User: What is the target?

Reply: It is a HigA family addiction module antitoxin from Micrococcaceae, possibly just one domain of it.

User: Here are the sequences.

Target: MREPERPGEELAWYIDKFHWNQAMFSEVIGRPVQFVSDVVNGKTRITRTSAAQFAAALGTTAQHWLDLQNEYELWVLSRDKEMQKMLRGIKRRAKAYTVHMPVT

Starting minibinder, 89 residues: MMTEAEKFEAFADLLQMNIHIFKEQGKEAYVKKMEENAKALGASDKEEAGKLLDEHIALYEKGATRKELRKKRDKAVEEYKKRNGEEKQ

Predicted starting complex, target first:
């Protein structure tokens, strides 16, 4: 399973294609430039609010940005061994409870 | 006024900017949108635009990442500019 593109990389690409820099983009969306830098560098996640702001500024949908964030986070989850161990336990217990539910 | 090379580069960028249509609405909707974009740009080099679109779709269907798609498009744009002489003095 390949690592998906980070949402911040897509944002940086759009800013560059609009011939903006982070300072200009921050003024367009009404957020601090540090916030824009943090999203680009993956230090801050994209939320419903920031996705809507990016969509309004860049002519995309908010769903576009939320999908990118979700895809990346699910990939991170798939690489988290403790989470995967927990999920295997959940699957095992669910199967066990299904066996206790006899056909009526 | 955009040159033909600038129109081709804009078309290439729009392939990425509209890829969510392919994901959300399917290939036919994406193709229709990109044909509308080419017309709106006034792109006269329809053969090269269509070739880039077809290559982009084929790579996307094979599971190419956004980075891989971008690299391919950037190379195609660079080659188009070189053939059409717009970067020469």

Where is the site?

Reply: It spans the target's N-terminal loop, M1 to E5, a helical face bearing E10, W13, Y14 and K17, and a loop and helix from G59 to E71. All structures and binding outcomes here are computed, not measured. Each mutant is built on and compared with the working design, the best binder so far.

User: The starting binder has no reliable pose to read contacts from. What does K39E+R66L+E68D do to the interaction?

Reply: It is predicted to tighten it, and this becomes the working design. In binder helix 4, D68 forms a salt bridge with target R2, and L66 grazes target E5, E10, H64 and L68. Binder E39 makes no steady contact. The bridge may help settle the pose, but no mutation can be credited alone.

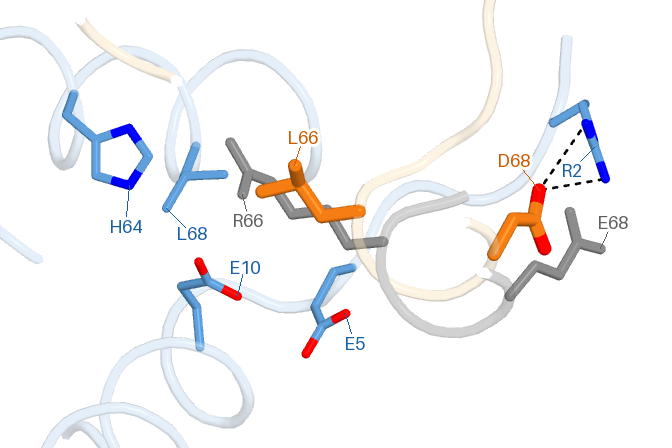
R66L and E68D near target R2, E5, E10, H64 and L68, with old side chains gray, new ones orange and target residues blue. Each close-up shows one of several predicted models, with close polar atoms joined by dashes; a bond that most other predictions lack is treated as absent in the text.

User: Binder K23 pairs with target D67 and E71, G63 brushes target R2, and R70 pairs with target E5 and E10 while resting on W13. Is K23Y+G63N+R70Y expected to enhance or reduce affinity?

Reply: It is expected to reduce it sharply, leaving no reliable pose. Removing two positive charges that face acidic patches is the likely cause.

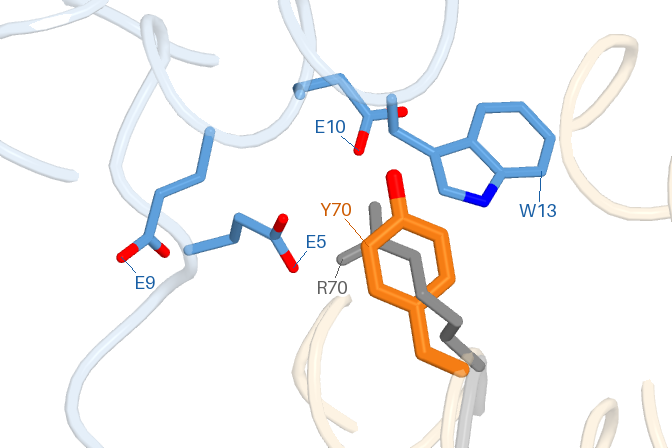
R70Y overlaid on the working design's pose, near target E5, E9, E10 and W13.

User: Could A64D+R70M boost binding? Binder A64, in a loop, only grazes target R2, and R70 has those salt bridges.

Reply: No, predicted binding falls steeply and the pose is unresolved. Methionine is long like arginine but cannot pair with glutamate, though D64 may share the blame.

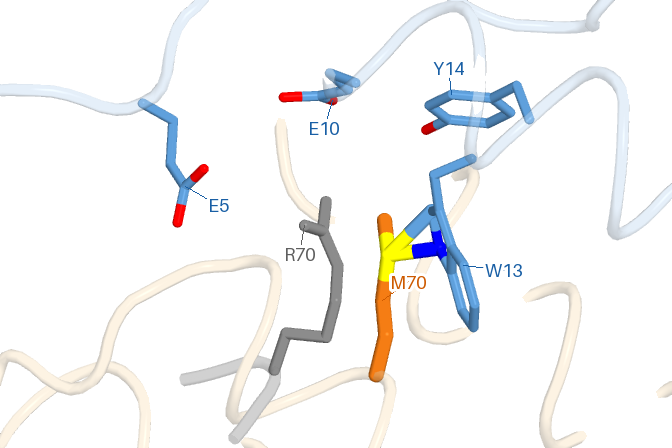
R70M near target E5, E10, W13 and Y14.

User: Binder loop residue T65 skims target R2, E3 and P4, while K71 has no steady contact. Is T65Y+K71E bad news?

Reply: No, predicted binding rises, and both mutations join the working design. Y65 lies against target R2, E3 and P4 and hydrogen-bonds to R2's backbone. Binder K67 trades its salt bridge with target E9 for contacts with E3 and E5. The ring probably gives the target's loop a broader surface to rest on, although E71, still without steady contact, could help indirectly.

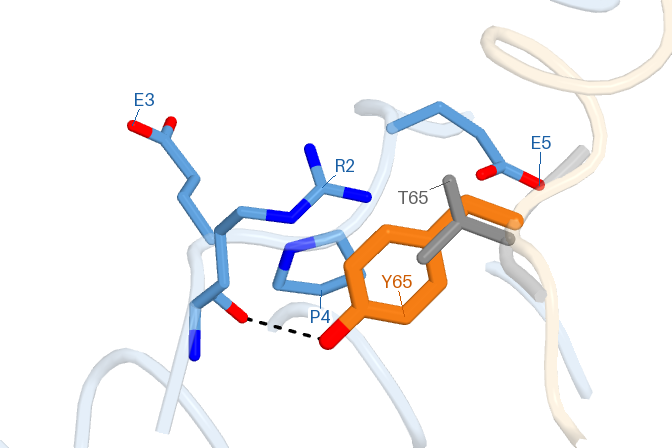
T65Y beside target R2, E3, P4 and E5.

User: Neither binder F22, in helix 1, nor A49, in helix 3, steadily touches the target. Does F22L+A49L damage binding?

Reply: It doesn't; modelled binding improves, and both are carried forward. Neither leucine makes steady target contact, but binder E24 gains a hydrogen bond to target H64's backbone. The binder's own packing may shift, though the contacts don't establish that.

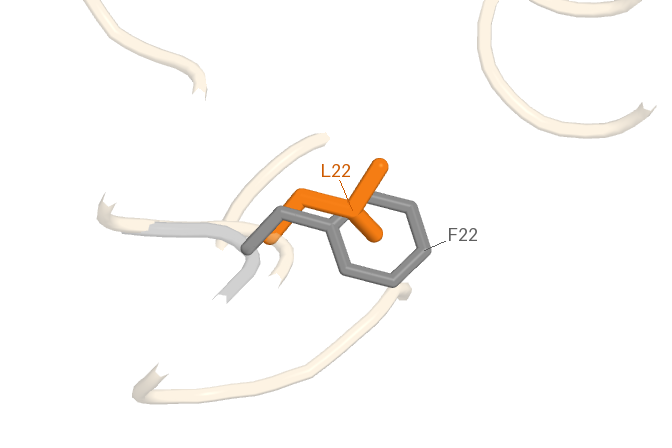
F22L, with no target residue close enough to draw.

User: Binder Q16 hydrogen-bonds to target E10 and Y14 and touches W13. Y65 and D68 hold the target's N-terminal loop. Before I order Q16D+Y65L+D68E, does it hurt binding?

Reply: Yes, predicted binding suffers badly. E68 still pairs with target R2, but D16 loses both hydrogen bonds, and L65 loses its hydrogen bond and its contact with target E3. An aspartate near target E10 plausibly adds repulsion.

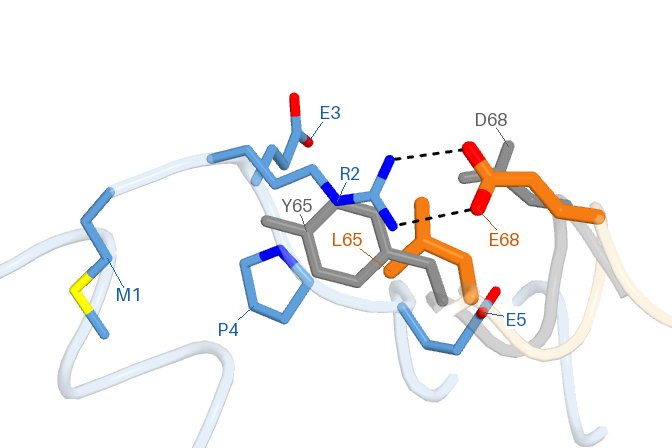
Y65L and D68E beside target M1 through E5.

User: Binder L66 and K67 both touch target E5, and K67 hydrogen-bonds to E3's backbone, near the like-charged R2. What does L66Y+K67H do to the interaction?

Reply: It loosens it greatly in the prediction. Y66 contacts target E5, E10, H64 and L68, while H67 hydrogen-bonds to E5 instead of E3. The added contacts don't explain the drop; perhaps the ring is too bulky, or the lysine's charge is missed.

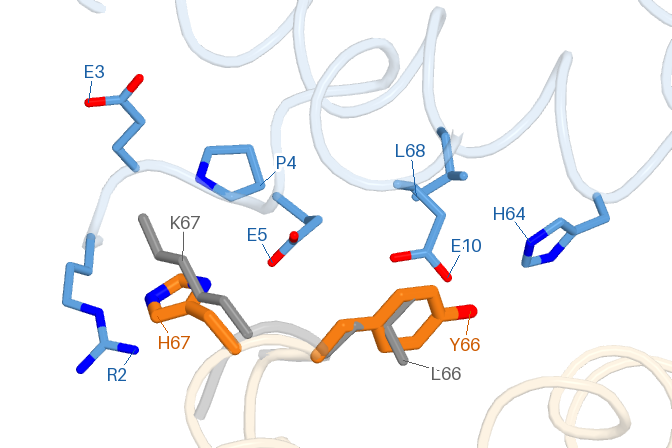
L66Y and K67H near target R2 through E5, E10, H64 and L68.

User: In helix 1, binder D13 touches target W13 and pairs with K17, while E24 contacts target T61, Q63 and H64. Should D13G+E24P raise or lower affinity?

Reply: It is expected to lower it drastically, with no dependable pose. Both side chains' polar contacts are removed, and glycine and proline tend to destabilize helices.

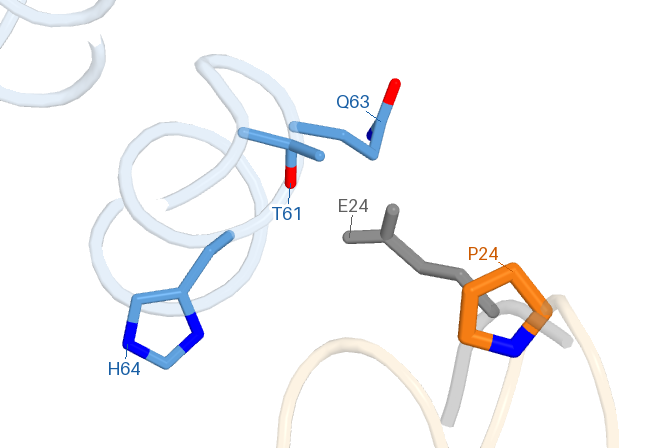
E24P overlaid on the working design's pose, near target T61, Q63 and H64.

User: Could Q16H+Y65F strengthen binding? Binder Q16 hydrogen-bonds to target E10, and Y65 to the backbone of target R2.

Reply: No, predicted binding stays about level, so the working design stands. H16 preserves the contacts with target E10, W13 and Y14. F65 loses the hydrogen bond but still covers target R2, E3 and P4, suggesting the ring matters more than the hydroxyl.

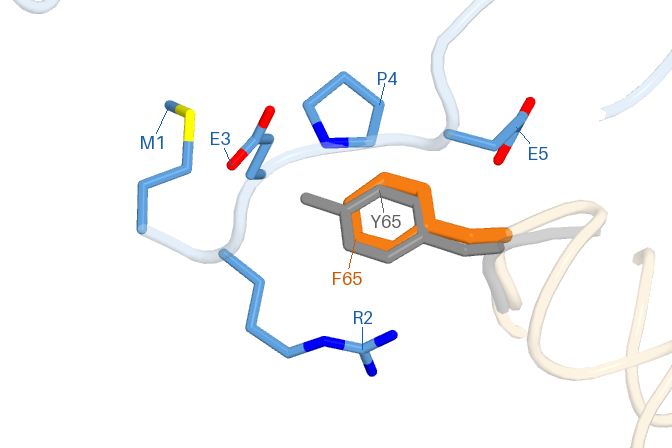
Y65F beside target M1 through E5.

User: Is Q16M+L66S bad news, given binder Q16's hydrogen bonds and L66's contact with target E5?

Reply: Yes, computed binding drops heavily. M16 keeps only the contact with target W13, and S66 leaves target E5 for a hydrogen bond to E10. That bond apparently cannot make up for the lost glutamine bonds and leucine packing.

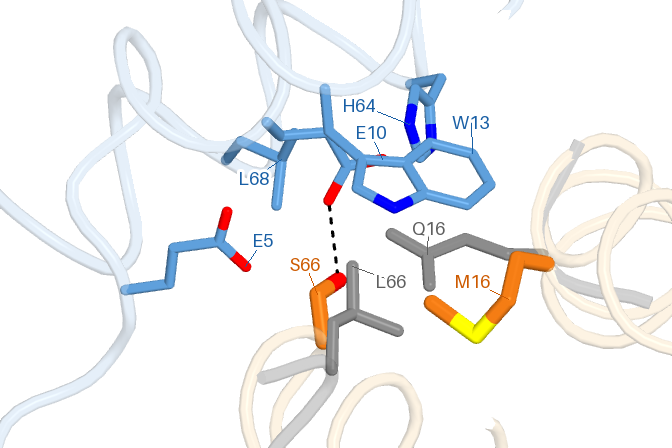
L66S and Q16M near target E5, E10, W13, H64 and L68.

User: Binder L66 and K67 sit against target E5, with K67 also bonded to E3. Does L66F+K67E damage binding?

Reply: It does; predicted binding weakens. F66 reaches target E5, E10, H64 and L68, while E67 has only a backbone hydrogen bond to E5. A negative charge beside the target's acidic loop may be unfavorable, as may the larger ring.

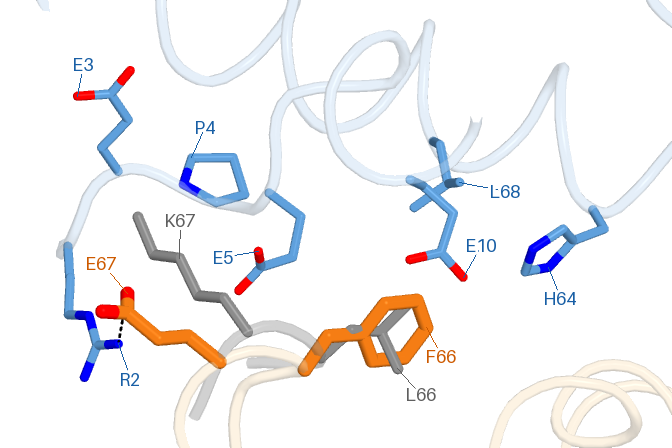
L66F and K67E near target R2 through E5, E10, H64 and L68.

User: Binder E24 hydrogen-bonds to target T61 and H64 but lies near the like-charged D67. Binder R73 grazes target W13. If I order E24R+R73Y, does binding suffer?

Reply: Yes, severely, by prediction. R24 gains a salt bridge with target D67 but gives up both hydrogen bonds, and Y73 makes no steady contact. Binder Q16 also loses its hydrogen bonds, so fixing one charge mismatch seems to unsettle helix 1.

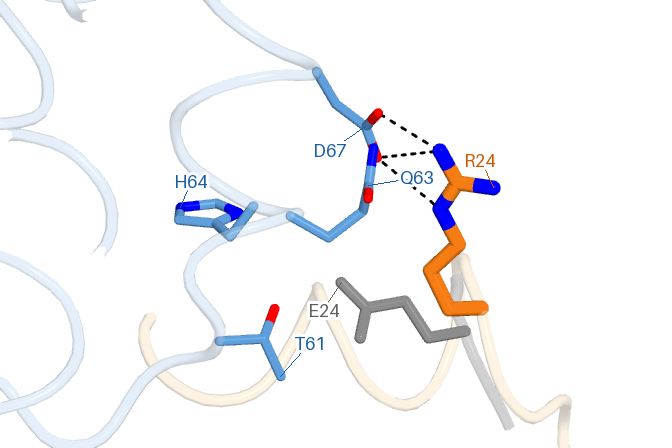
E24R near target T61, Q63, H64 and D67.

User: Binder D13 pairs with target K17, and K67 contacts target E3 and E5. How does D13N+K67Q affect the interaction?

Reply: It is predicted to loosen it a great deal, and no clear pose emerges. Both replacements are polar but neutral, which suggests that charge matters at one or both positions.

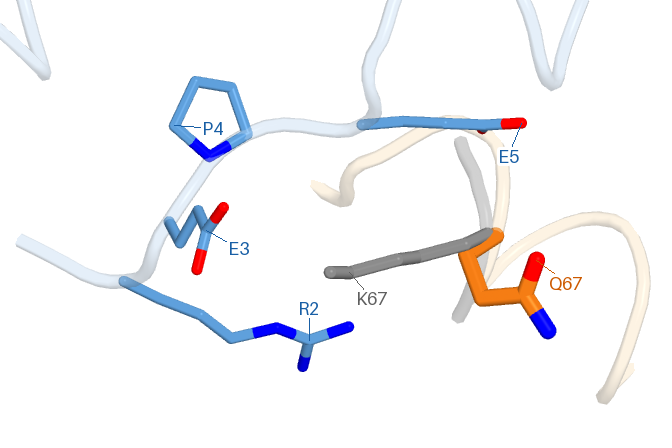
K67Q beside target R2, E3, P4 and E5.

User: Binder L66 rests on target E5, and R73 just reaches target W13. Is L66F+R73K expected to enhance or reduce affinity?

Reply: It is expected to reduce it, although F66 again contacts target E5, E10, H64 and L68, and K73 settles against W13. Each mutant with a ring at binder position 66 fares worse, hinting at a poor fit, but none isolates it.

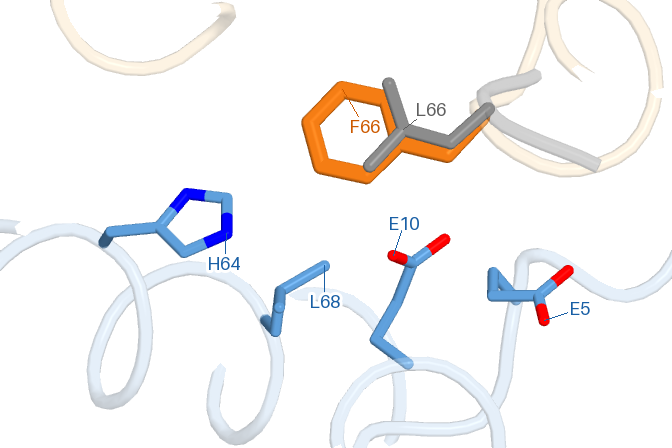
L66F near target E5, E10, H64 and L68.

User: Could D13P+Q16D+D68A improve binding? Those binder residues engage target K17, E10 and R2, respectively.

Reply: No, it likely weakens binding greatly, and the pose becomes uncertain. Two salt bridges lose their acidic partners and a proline enters helix 1, so several causes are plausible.

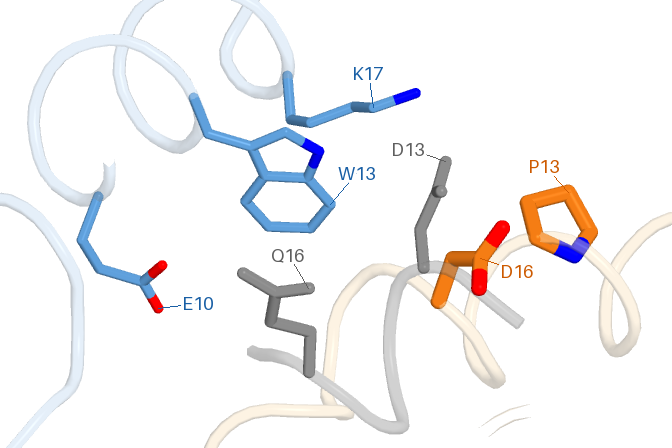
Q16D and D13P overlaid on the working design's pose, near target E10, W13 and K17.

User: Binder Q16 and K67 hydrogen-bond to target E10 and E3, respectively. Is Q16D+K67A bad news?

Reply: Yes, predicted binding is far poorer, without a trustworthy pose. Both mutations remove a hydrogen-bond donor and make the binder more negative, which probably suits this glutamate-rich region badly.

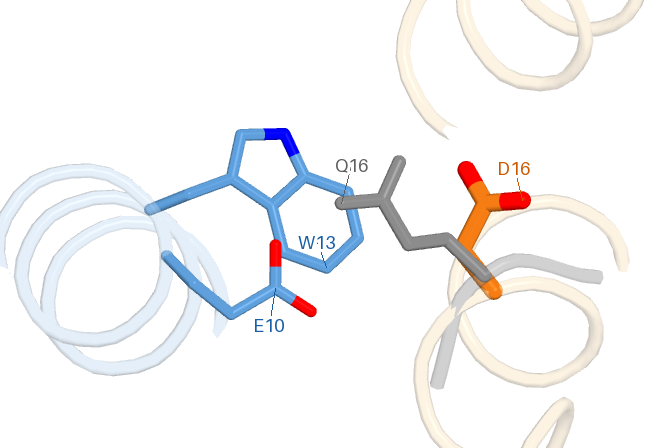
Q16D near target E10 and W13.

User: Binder L66 touches target E5, and D68 pairs with target R2. Does L66S+D68E harm binding?

Reply: It does; modelled binding declines. S66 touches target E5 and hydrogen-bonds to E10, and E68 keeps the salt bridge. However, binder Y65 and K67 lose their hydrogen bonds to the target's backbone, suggesting the loop sits less snugly.

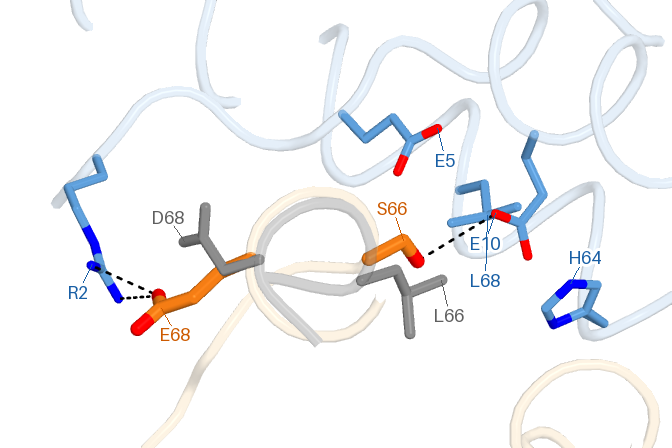
L66S and D68E near target R2, E5, E10, H64 and L68.

User: Binder Q16 contacts target E10, W13 and Y14, while I19 brushes target H64. Before I order Q16F+I19L, does it hurt binding?

Reply: Yes, predicted binding suffers greatly, and no convincing pose remains. Phenylalanine's side chain cannot hydrogen-bond to target E10, a likely cause, though L19 may contribute.

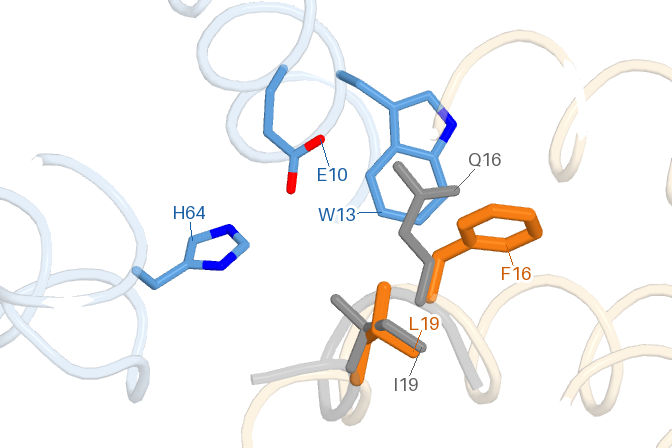
Q16F and I19L near target E10, W13 and H64.

User: Which design is best overall?

Reply: The working design, carrying F22L+K39E+A49L+T65Y+R66L+E68D+K71E. It has a confident modelled interface and far better predicted binding than the start.

Its sequence: MMTEAEKFEAFADLLQMNIHILKEQGKEAYVKKMEENAEALGASDKEELGKLLDEHIALYEKGAYLKDLREKRDKAVEEYKKRNGEEKQ

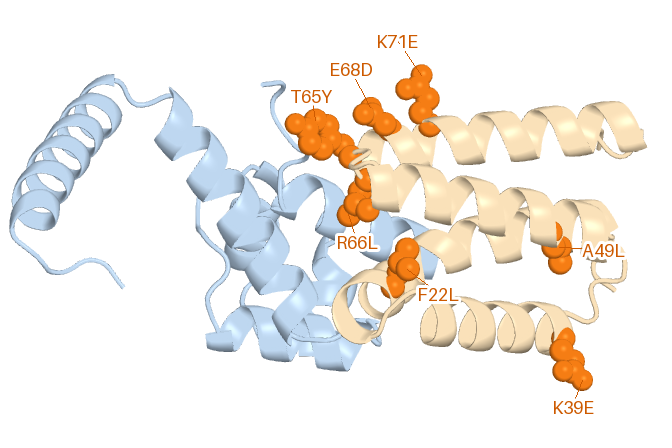
The whole final complex, with the target pale blue, the binder pale orange and side chains that differ from the start as orange spheres.

User: So what does this target want from a binder?

Reply: The predictions favor two gripping surfaces, though every mutant combines mutations, so individual preferences are inferences.

In binder helix 1, they favor an acid at 13 for target K17, glutamine or histidine at 16 to hydrogen-bond with target E10, lysine at 23 for target D67 and E71, and glutamate at 24 for target T61 and H64. Binder M17 adds packing against target W13, Y14 and K17, and H20 against target T60 and H64.

Around binder helix 4, they favor an aromatic ring at 65 along the target's N-terminal loop, leucine at 66 and lysine at 67 against target E5, aspartate at 68 for target R2, and arginine at 70 for target E10 and W13.

They disfavor removing those charges, acidic or nonpolar residues at 16, rings or serine at 66, and glycine or proline in helix 1. An extra contact is unlikely to pay if it costs the hydrogen bonds already in place.